Designing a nanobody against an exosome protein from Nitrosopumilus

The surface covered by this nanobody consists of several strands and neighbouring loops of an exosome protein from an unclassified Nitrosopumilus, and it mixes aromatic side chains with lysines. All structures and binding outcomes described here come from computation, not from measurement.

The target, possibly one domain of the full protein: MNVVLEIGTKNYLDDLLCIKKHLSHMETLVGCHASYTLSEPSSKFGWTFFKLEFKSNLQISISEKFSDTLLKYQLNDESQTFAKFMGDYFLSRGCNVKINPVN

The starting nanobody: QVQLQESGGGLVQAGGSLRLSCAGSGRTSSIFAMAWFRQAPGKEREFVSSIELADGDTVYRDSVKGRFTIARDNAANAVYLQMNSLKPEDTAVYYCAAMDDNTFQDYWGQGTQVTVSS

Predicted starting complex, target first:
């Protein structure tokens, strides 16, 4: 049950480094290691898209650590809620990306 | 749930100009970018230009920079491609496309033919 998010960016190199930095910080915070993967990028509309896959241990650990915050989102399903949370997290850390869940 | 309709294609002599239009209808409120692509016979569809609808930021394929201008009309839910200094190699079917902010799903029009004679 791996969660997959699709990330859209206009500044791929800068935003990729931003995402890696803050995923590393998140893994340290929740006690996970090497629990995500990033796909090769593809381009559409002058934007660059890539996928971020969370292994179940990382997604569960993040969801437990931030359970109170996730409850405030109250979206249609857990995948959309997690994607919205991760999008807001990255934005708050200066990673100016668009994020949507992949089924 | 988003329909796109292109217009303005036709036959033009080299050095001439055309203005393509793309009108969007349906649930367009979450569309964040619109773009033009083109496909010549026997070739892959290629990116021409895009515009982000919120801030007007534009991107152009290198070969059309300085000759083509993309513009938006928020009131009309439309985008335009002004094509100047047309060359025979610009001959293609031109497609309008739009991308949704909530799903990254893209929507495509049916295309409009542009033919540039020498």
């Amino acid at each position: 049950m791996n969660v997959v998010l699709e990330i859209g960016t206009k500044n791929y190199l800068d935003d990729l480094l931003c995402i890696k930095k803050h995923l590393s910080h998140m893994e340290t915070l929740v006690g996970c290691h090497a629990s995500y993967t990033l796909s090769e990028p593809s381009s559409k509309f002058g934007w660059t898209f890539f996928k971020l896959e969370f292994k179940s241990n990382l997604q569960i650990s993040i969801s437990e650590k931030f359970s109170d915050t996730l409850l405030k989102y109250q979206l249609n399903d857990e995948s959309q809620t997690f994607a919205k949370f991760m999008g807001d997290y990255f934005l708050s850390r200066g990673c100016n990306v668009k994020i949507n869940p992949v089924n | 749930q988003v329909q796109l309709q292109e217009s303005g294609g036709g036959l033009v002599q080299a050095g001439g100009s055309l203005r393509l239009s793309c009108a969007g209808s349906g649930r367009t409120s979450s569309i964040f970018a619109m773009a033009w692509f083109r496909q010549a016979p026997g070739k892959e569809r290629e990116f021409v230009s895009s515009i982000e609808l919120a801030d007007g930021d534009t991107v152009y394929r290198d070969s059309v920079k300085g000759r083509f201008t993309i513009a938006r009309d928020n009131a009309a839910n439309a985008v335009y491609l002004q094509m100047n200094s047309l060359k025979p190699e610009d001959t293609a079917v031109y497609y309008c496309a739009a991308m949704d902010d909530n799903t990254f799903q893209d929507y495509w029009g049916q295309g409009t033919q542009v033919t540039v004679s020498s």

Numbering is sequential along each chain and follows no antibody scheme. Each variant carries one binder mutation and is compared with the parent sequence, meaning the best design up to that point.

1. A35I enlarges the binder's Ala35 in CDR1, which packs against target Phe45. Following this mutation, the target is predicted to be bound worse than by the parent sequence. The variant has no reliable pose. Several binder residues already surround Phe45, so isoleucine probably takes up room that the ring needs.

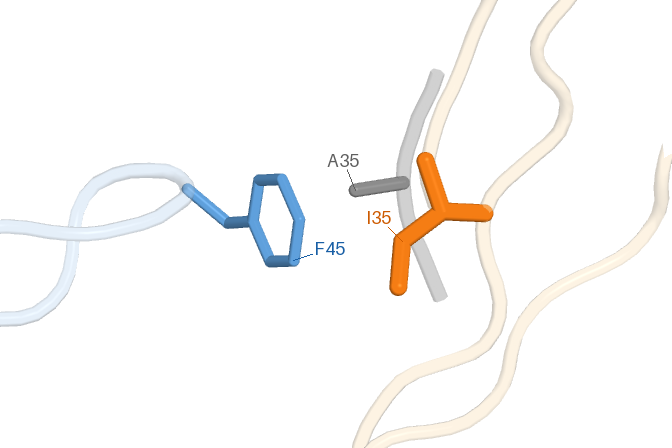
A35I beside target Phe45, with the old side chain gray, the new one orange and the target's residues blue. In every panel, a dashed line is a polar contact in that particular model; the text goes by what most predictions agree on, which may be fewer bonds.

2. N102Q lengthens the binder's Asn102 in CDR3, which only grazes target Asn100. Predicted affinity is retained from the parent sequence, which stays in place. The model cannot position this variant with confidence, but keeping a polar amide at a marginal contact plausibly changes little.

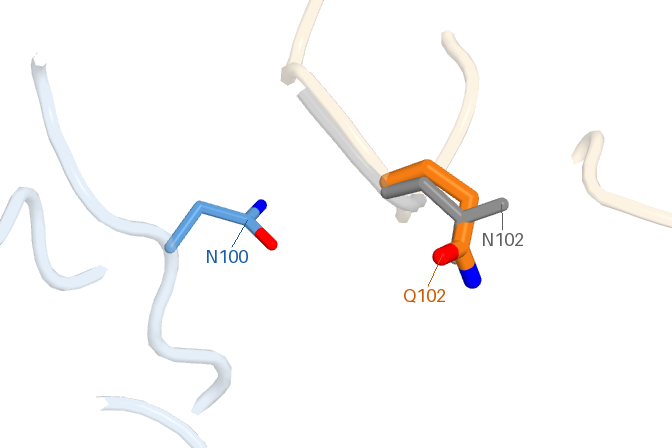
N102Q with target Asn100.

3. N102Y puts an aromatic ring at the same light contact with target Asn100. Compared with the parent sequence, it produces looser predicted binding. No dependable pose emerges. A large, mostly nonpolar side chain may be a poor match for this polar edge.

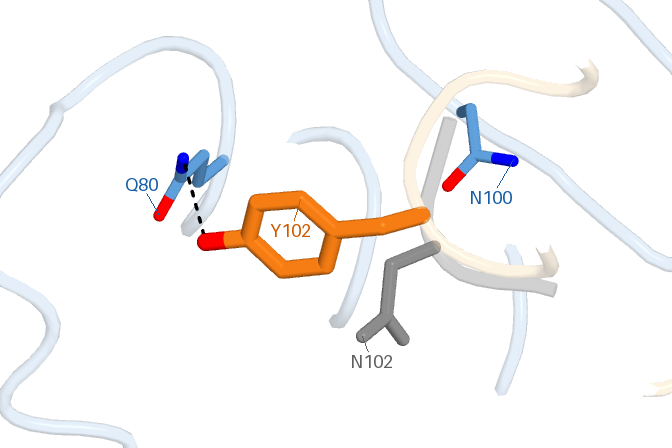
N102Y with target Gln80 and Asn100.

4. E52Y replaces the binder's Glu52 in CDR2, which forms a salt bridge with target Lys10. The mutation is predicted to be neutral for binding and is not kept. Tyrosine's contacts are unknown because the pose is uncertain. Binder Asp55 and Asp57 also pair with Lys10 in the parent sequence and may cover for the lost charge.

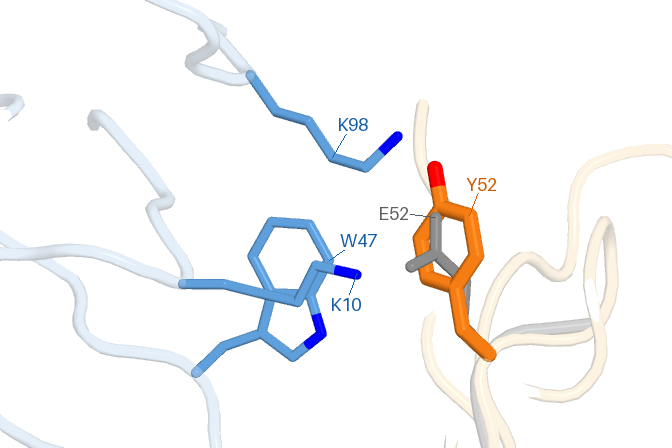
E52Y laid onto the earlier design's pose, with target Lys10, Trp47 and Lys98.

5. N102V swaps the binder amide that brushes target Asn100 for a branched hydrocarbon. The target is expected to be bound worse than by the parent sequence. The variant cannot be placed reliably. Since both valine and tyrosine fare poorly, hydrophobic character may matter more here than size.

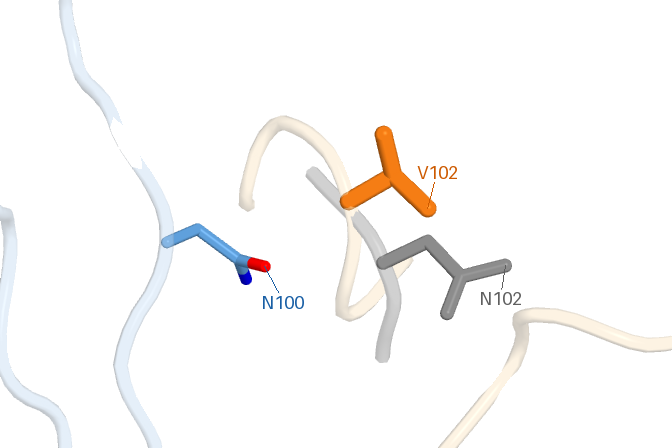
N102V with target Asn100.

6. S50K alters the binder's Ser50 in CDR2, which packs against target Phe45 and hydrogen bonds to its backbone. Computed affinity is diminished versus the parent sequence, and the binding geometry is uncertain. Lysine probably cannot reproduce the short hydrogen bond, and it brings a long, charged chain into a closely packed site.

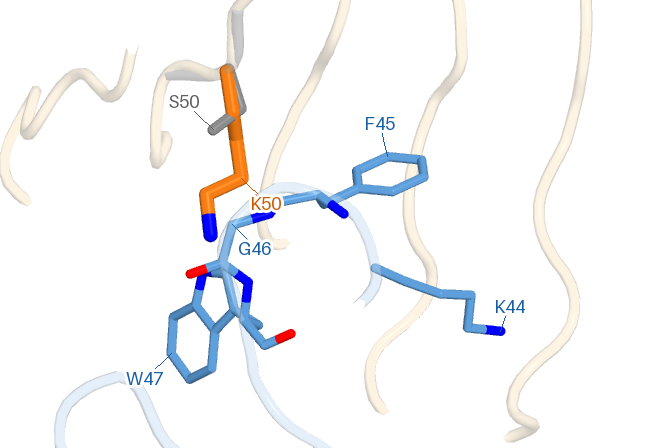
S50K laid onto the earlier design's pose, with target Lys44, Phe45, Gly46 and Trp47.

7. F104P removes the ring of the binder's Phe104 in CDR3, which lies against target Glu6, Gly8, Phe49, Lys98, Ile99 and Asn100. Relative to the parent sequence, it gives looser predicted binding. No trustworthy pose is found. Proline likely leaves this broad patch uncovered and may also distort the loop.

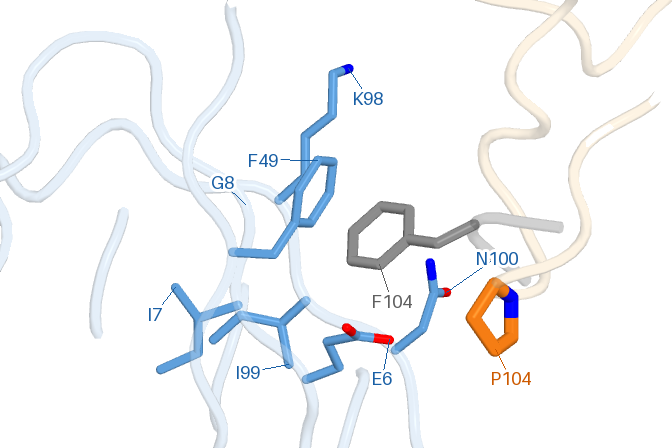
F104P laid onto the earlier design's pose, with target residues including Glu6, Phe49, Lys98 and Asn100.

8. D55S takes the charge from the binder's Asp55 in CDR2, which makes a salt bridge with target Lys10. The mutation is predicted to be beneficial for binding, and the variant becomes the parent sequence. Ser55 hardly reaches Lys10. Three acids around one lysine may be more than is useful, since carboxylates repel one another and are costly to strip of water.

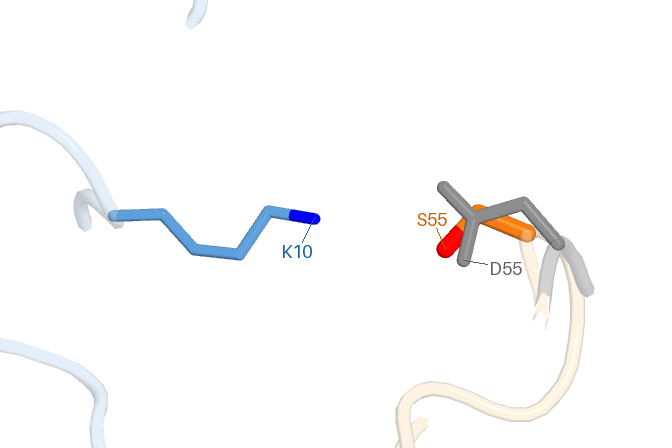
D55S with target Lys10.

9. A33V adds two methyl groups to the binder's Ala33 in CDR1, which makes only faint contact with target Phe45. The target is predicted to be bound far better than by the parent sequence, and the mutation is carried forward alongside D55S. Val33 packs against Phe45, and binder Trp108 now does too, while binder Ser50 loses its packing contact. Valine appears to fill a gap and reseat the ring in a snugger hydrophobic pocket.

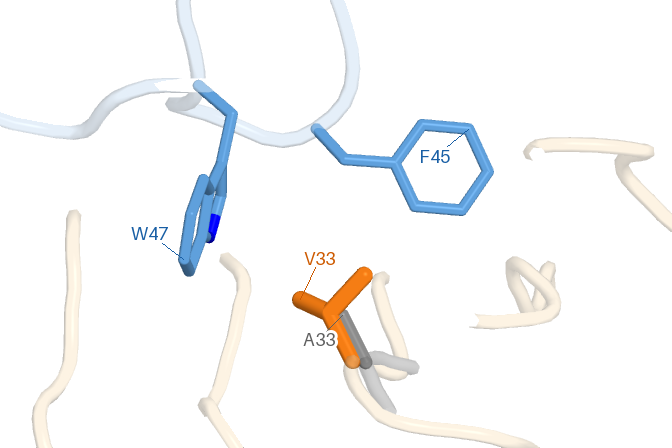
A33V with target Phe45 and Trp47.

10. N102G deletes the side chain of binder Asn102, still only just touching target Asn100. Predicted affinity matches that of the parent sequence, so asparagine stays. Glycine keeps the same faint contact, which suggests that the amide contributes little.

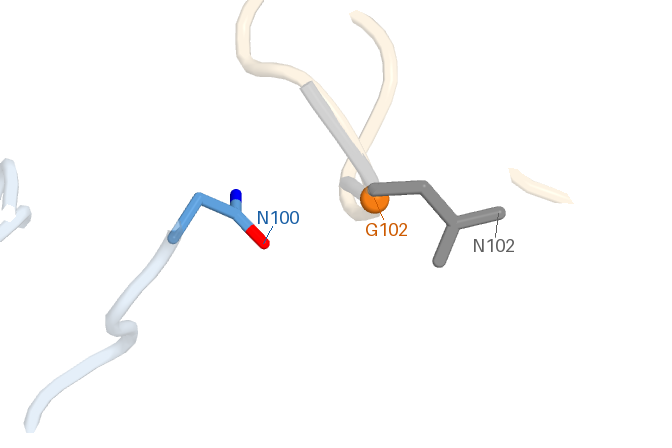
N102G with target Asn100.

11. A54S adds a hydroxyl to the binder's Ala54 in CDR2, which has no persistent contact with the target. Compared with the parent sequence, it produces equivalent predicted binding and is set aside. Serine finds no steady partner either, probably because the position lies outside the interface.

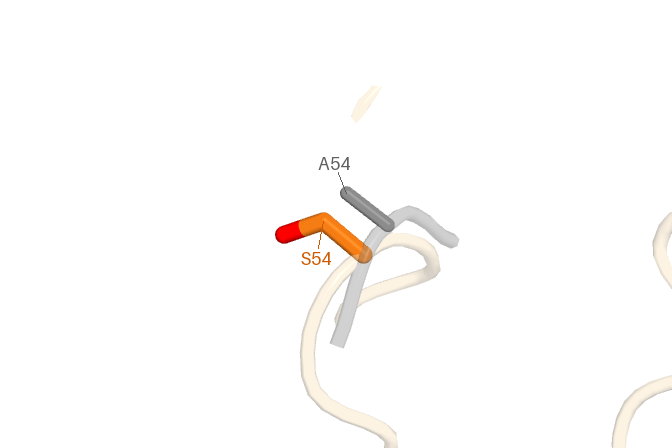
A54S, with no target residue close enough to be drawn.

12. N102D makes binder position 102 acidic, where asparagine skims target Asn100. The mutation is computed to be neutral for binding, leaving the parent sequence unchanged. Asp102 forms a backbone hydrogen bond with Asn100. Such a bond may simply replace one with water and so bring no net gain.

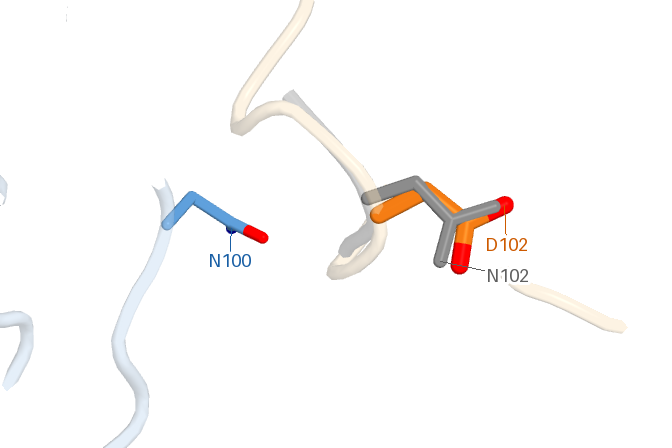
N102D with target Asn100.

13. F104Y adds a hydroxyl to binder Phe104, which now rests on target Glu6, Phe49, Lys98 and Asn100. The target is predicted to be bound far worse than by the parent sequence. The model settles on no clear pose. The ring's tip may fit too closely to accept an oxygen, or the hydroxyl may be buried without a partner.

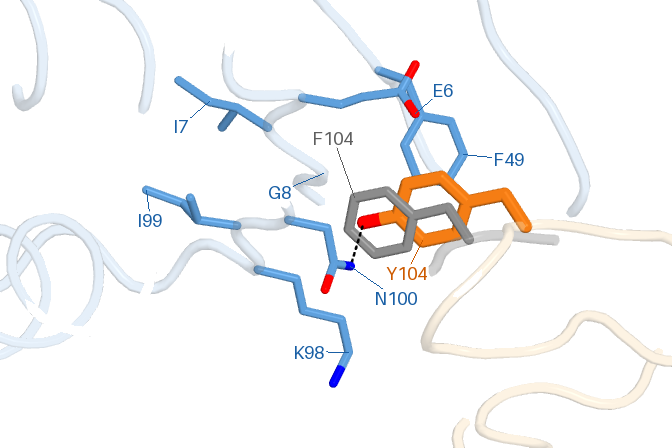
F104Y with target residues including Glu6, Gly8, Phe49 and Lys98.

14. T103S trims a methyl group from the binder's Thr103 in CDR3, which lightly touches target Asn100. Predicted affinity is improved over the parent sequence, and this variant takes its place. Ser103 touches Asn100 just as lightly, so the contacts do not explain the gain. An unbranched residue may let the loop settle more easily.

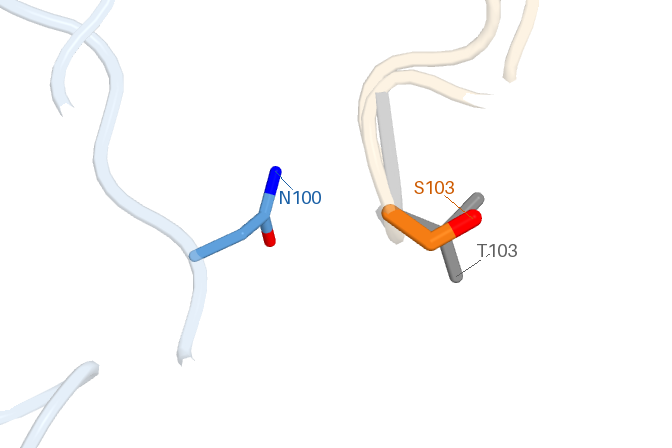
T103S with target Asn100.

15. S103I replaces the new binder serine, in slight contact with target Asn100, with a larger, branched side chain. Against the parent sequence it produces looser predicted binding, so serine stays. Ile103 makes the same marginal contact, and binder Asn102 gains a backbone hydrogen bond to Asn100. These contacts do not account for the loss, but threonine and isoleucine both branch next to the backbone, which this loop may disfavor.

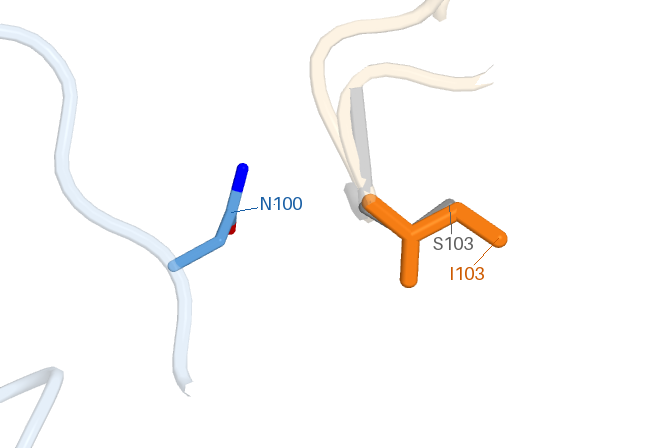
S103I with target Asn100.

16. F104Y is applied with Ser103 in place, where binder Phe104 still packs against target Glu6, Phe49, Lys98 and Asn100. It is predicted to be strongly detrimental to binding and is discarded. Again the pose is unresolved. The repeat supports the inference that this site cannot accommodate the hydroxyl.

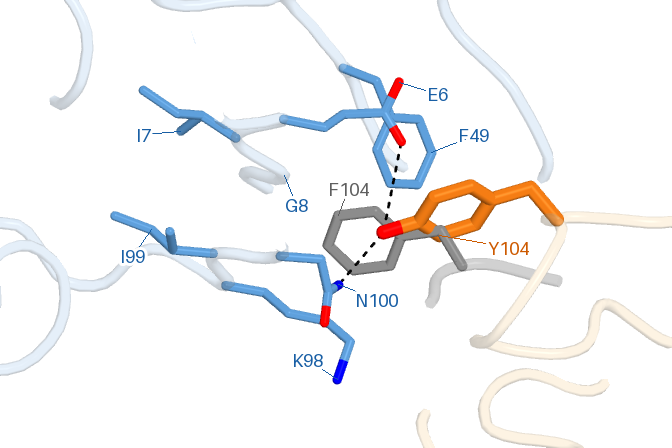
F104Y with target residues including Glu6, Phe49, Lys98 and Asn100.

17. N102Q is applied to the current parent sequence, whose Asn102 grazes target Asn100. The target is expected to be bound equally well, and the mutation is not adopted. This time the variant can be positioned, and Gln102 also just brushes Asn100, consistent with a polar side chain at the rim having little influence.

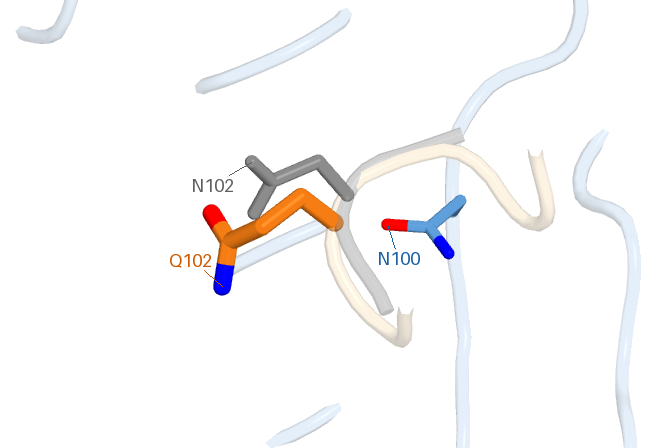
N102Q with target Asn100.

The best design is variant 14, which combines A33V, D55S and T103S. Its predicted binding is far better than that of the starting nanobody, and its interface is modelled with confidence.

The final sequence: QVQLQESGGGLVQAGGSLRLSCAGSGRTSSIFVMAWFRQAPGKEREFVSSIELASGDTVYRDSVKGRFTIARDNAANAVYLQMNSLKPEDTAVYYCAAMDDNSFQDYWGQGTQVTVSS

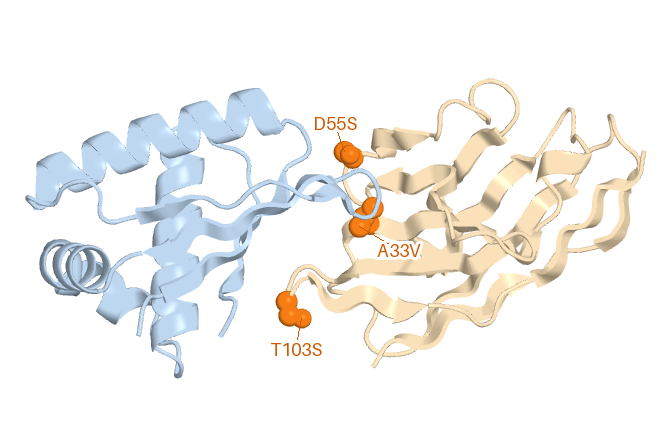
The whole final complex, with the target pale blue, the binder pale orange and the side chains that differ from the start as orange spheres.

The predictions favor, above all, a fitted and largely hydrophobic pocket for target Phe45. Binder Val33, Ala35, Phe37, Phe47, Ala97, Met99, Asp106 and Trp108 line it, and Ser50 hydrogen bonds to the Phe45 backbone. Added bulk must be placed precisely: valine is favored at 33, whereas isoleucine at 35 and lysine at 50 are not.

A second anchor is binder Phe104, lying on target Glu6, Phe49, Lys98 and Asn100. The models prefer phenylalanine there to proline, and strongly prefer it to tyrosine. Binder Phe32 adds packing against target Trp47 and Lys98.

Around these anchors, the favored design pairs acids with the target's lysines: binder Glu52 and Asp57 with Lys10, and Asp101 with Lys98. A third acid near Lys10, at binder position 55, is less favorable than serine. Near target Asn100, the predictions favor serine over branched residues at binder position 103, and accept asparagine, glutamine, aspartate or glycine at 102, where valine and tyrosine are best avoided.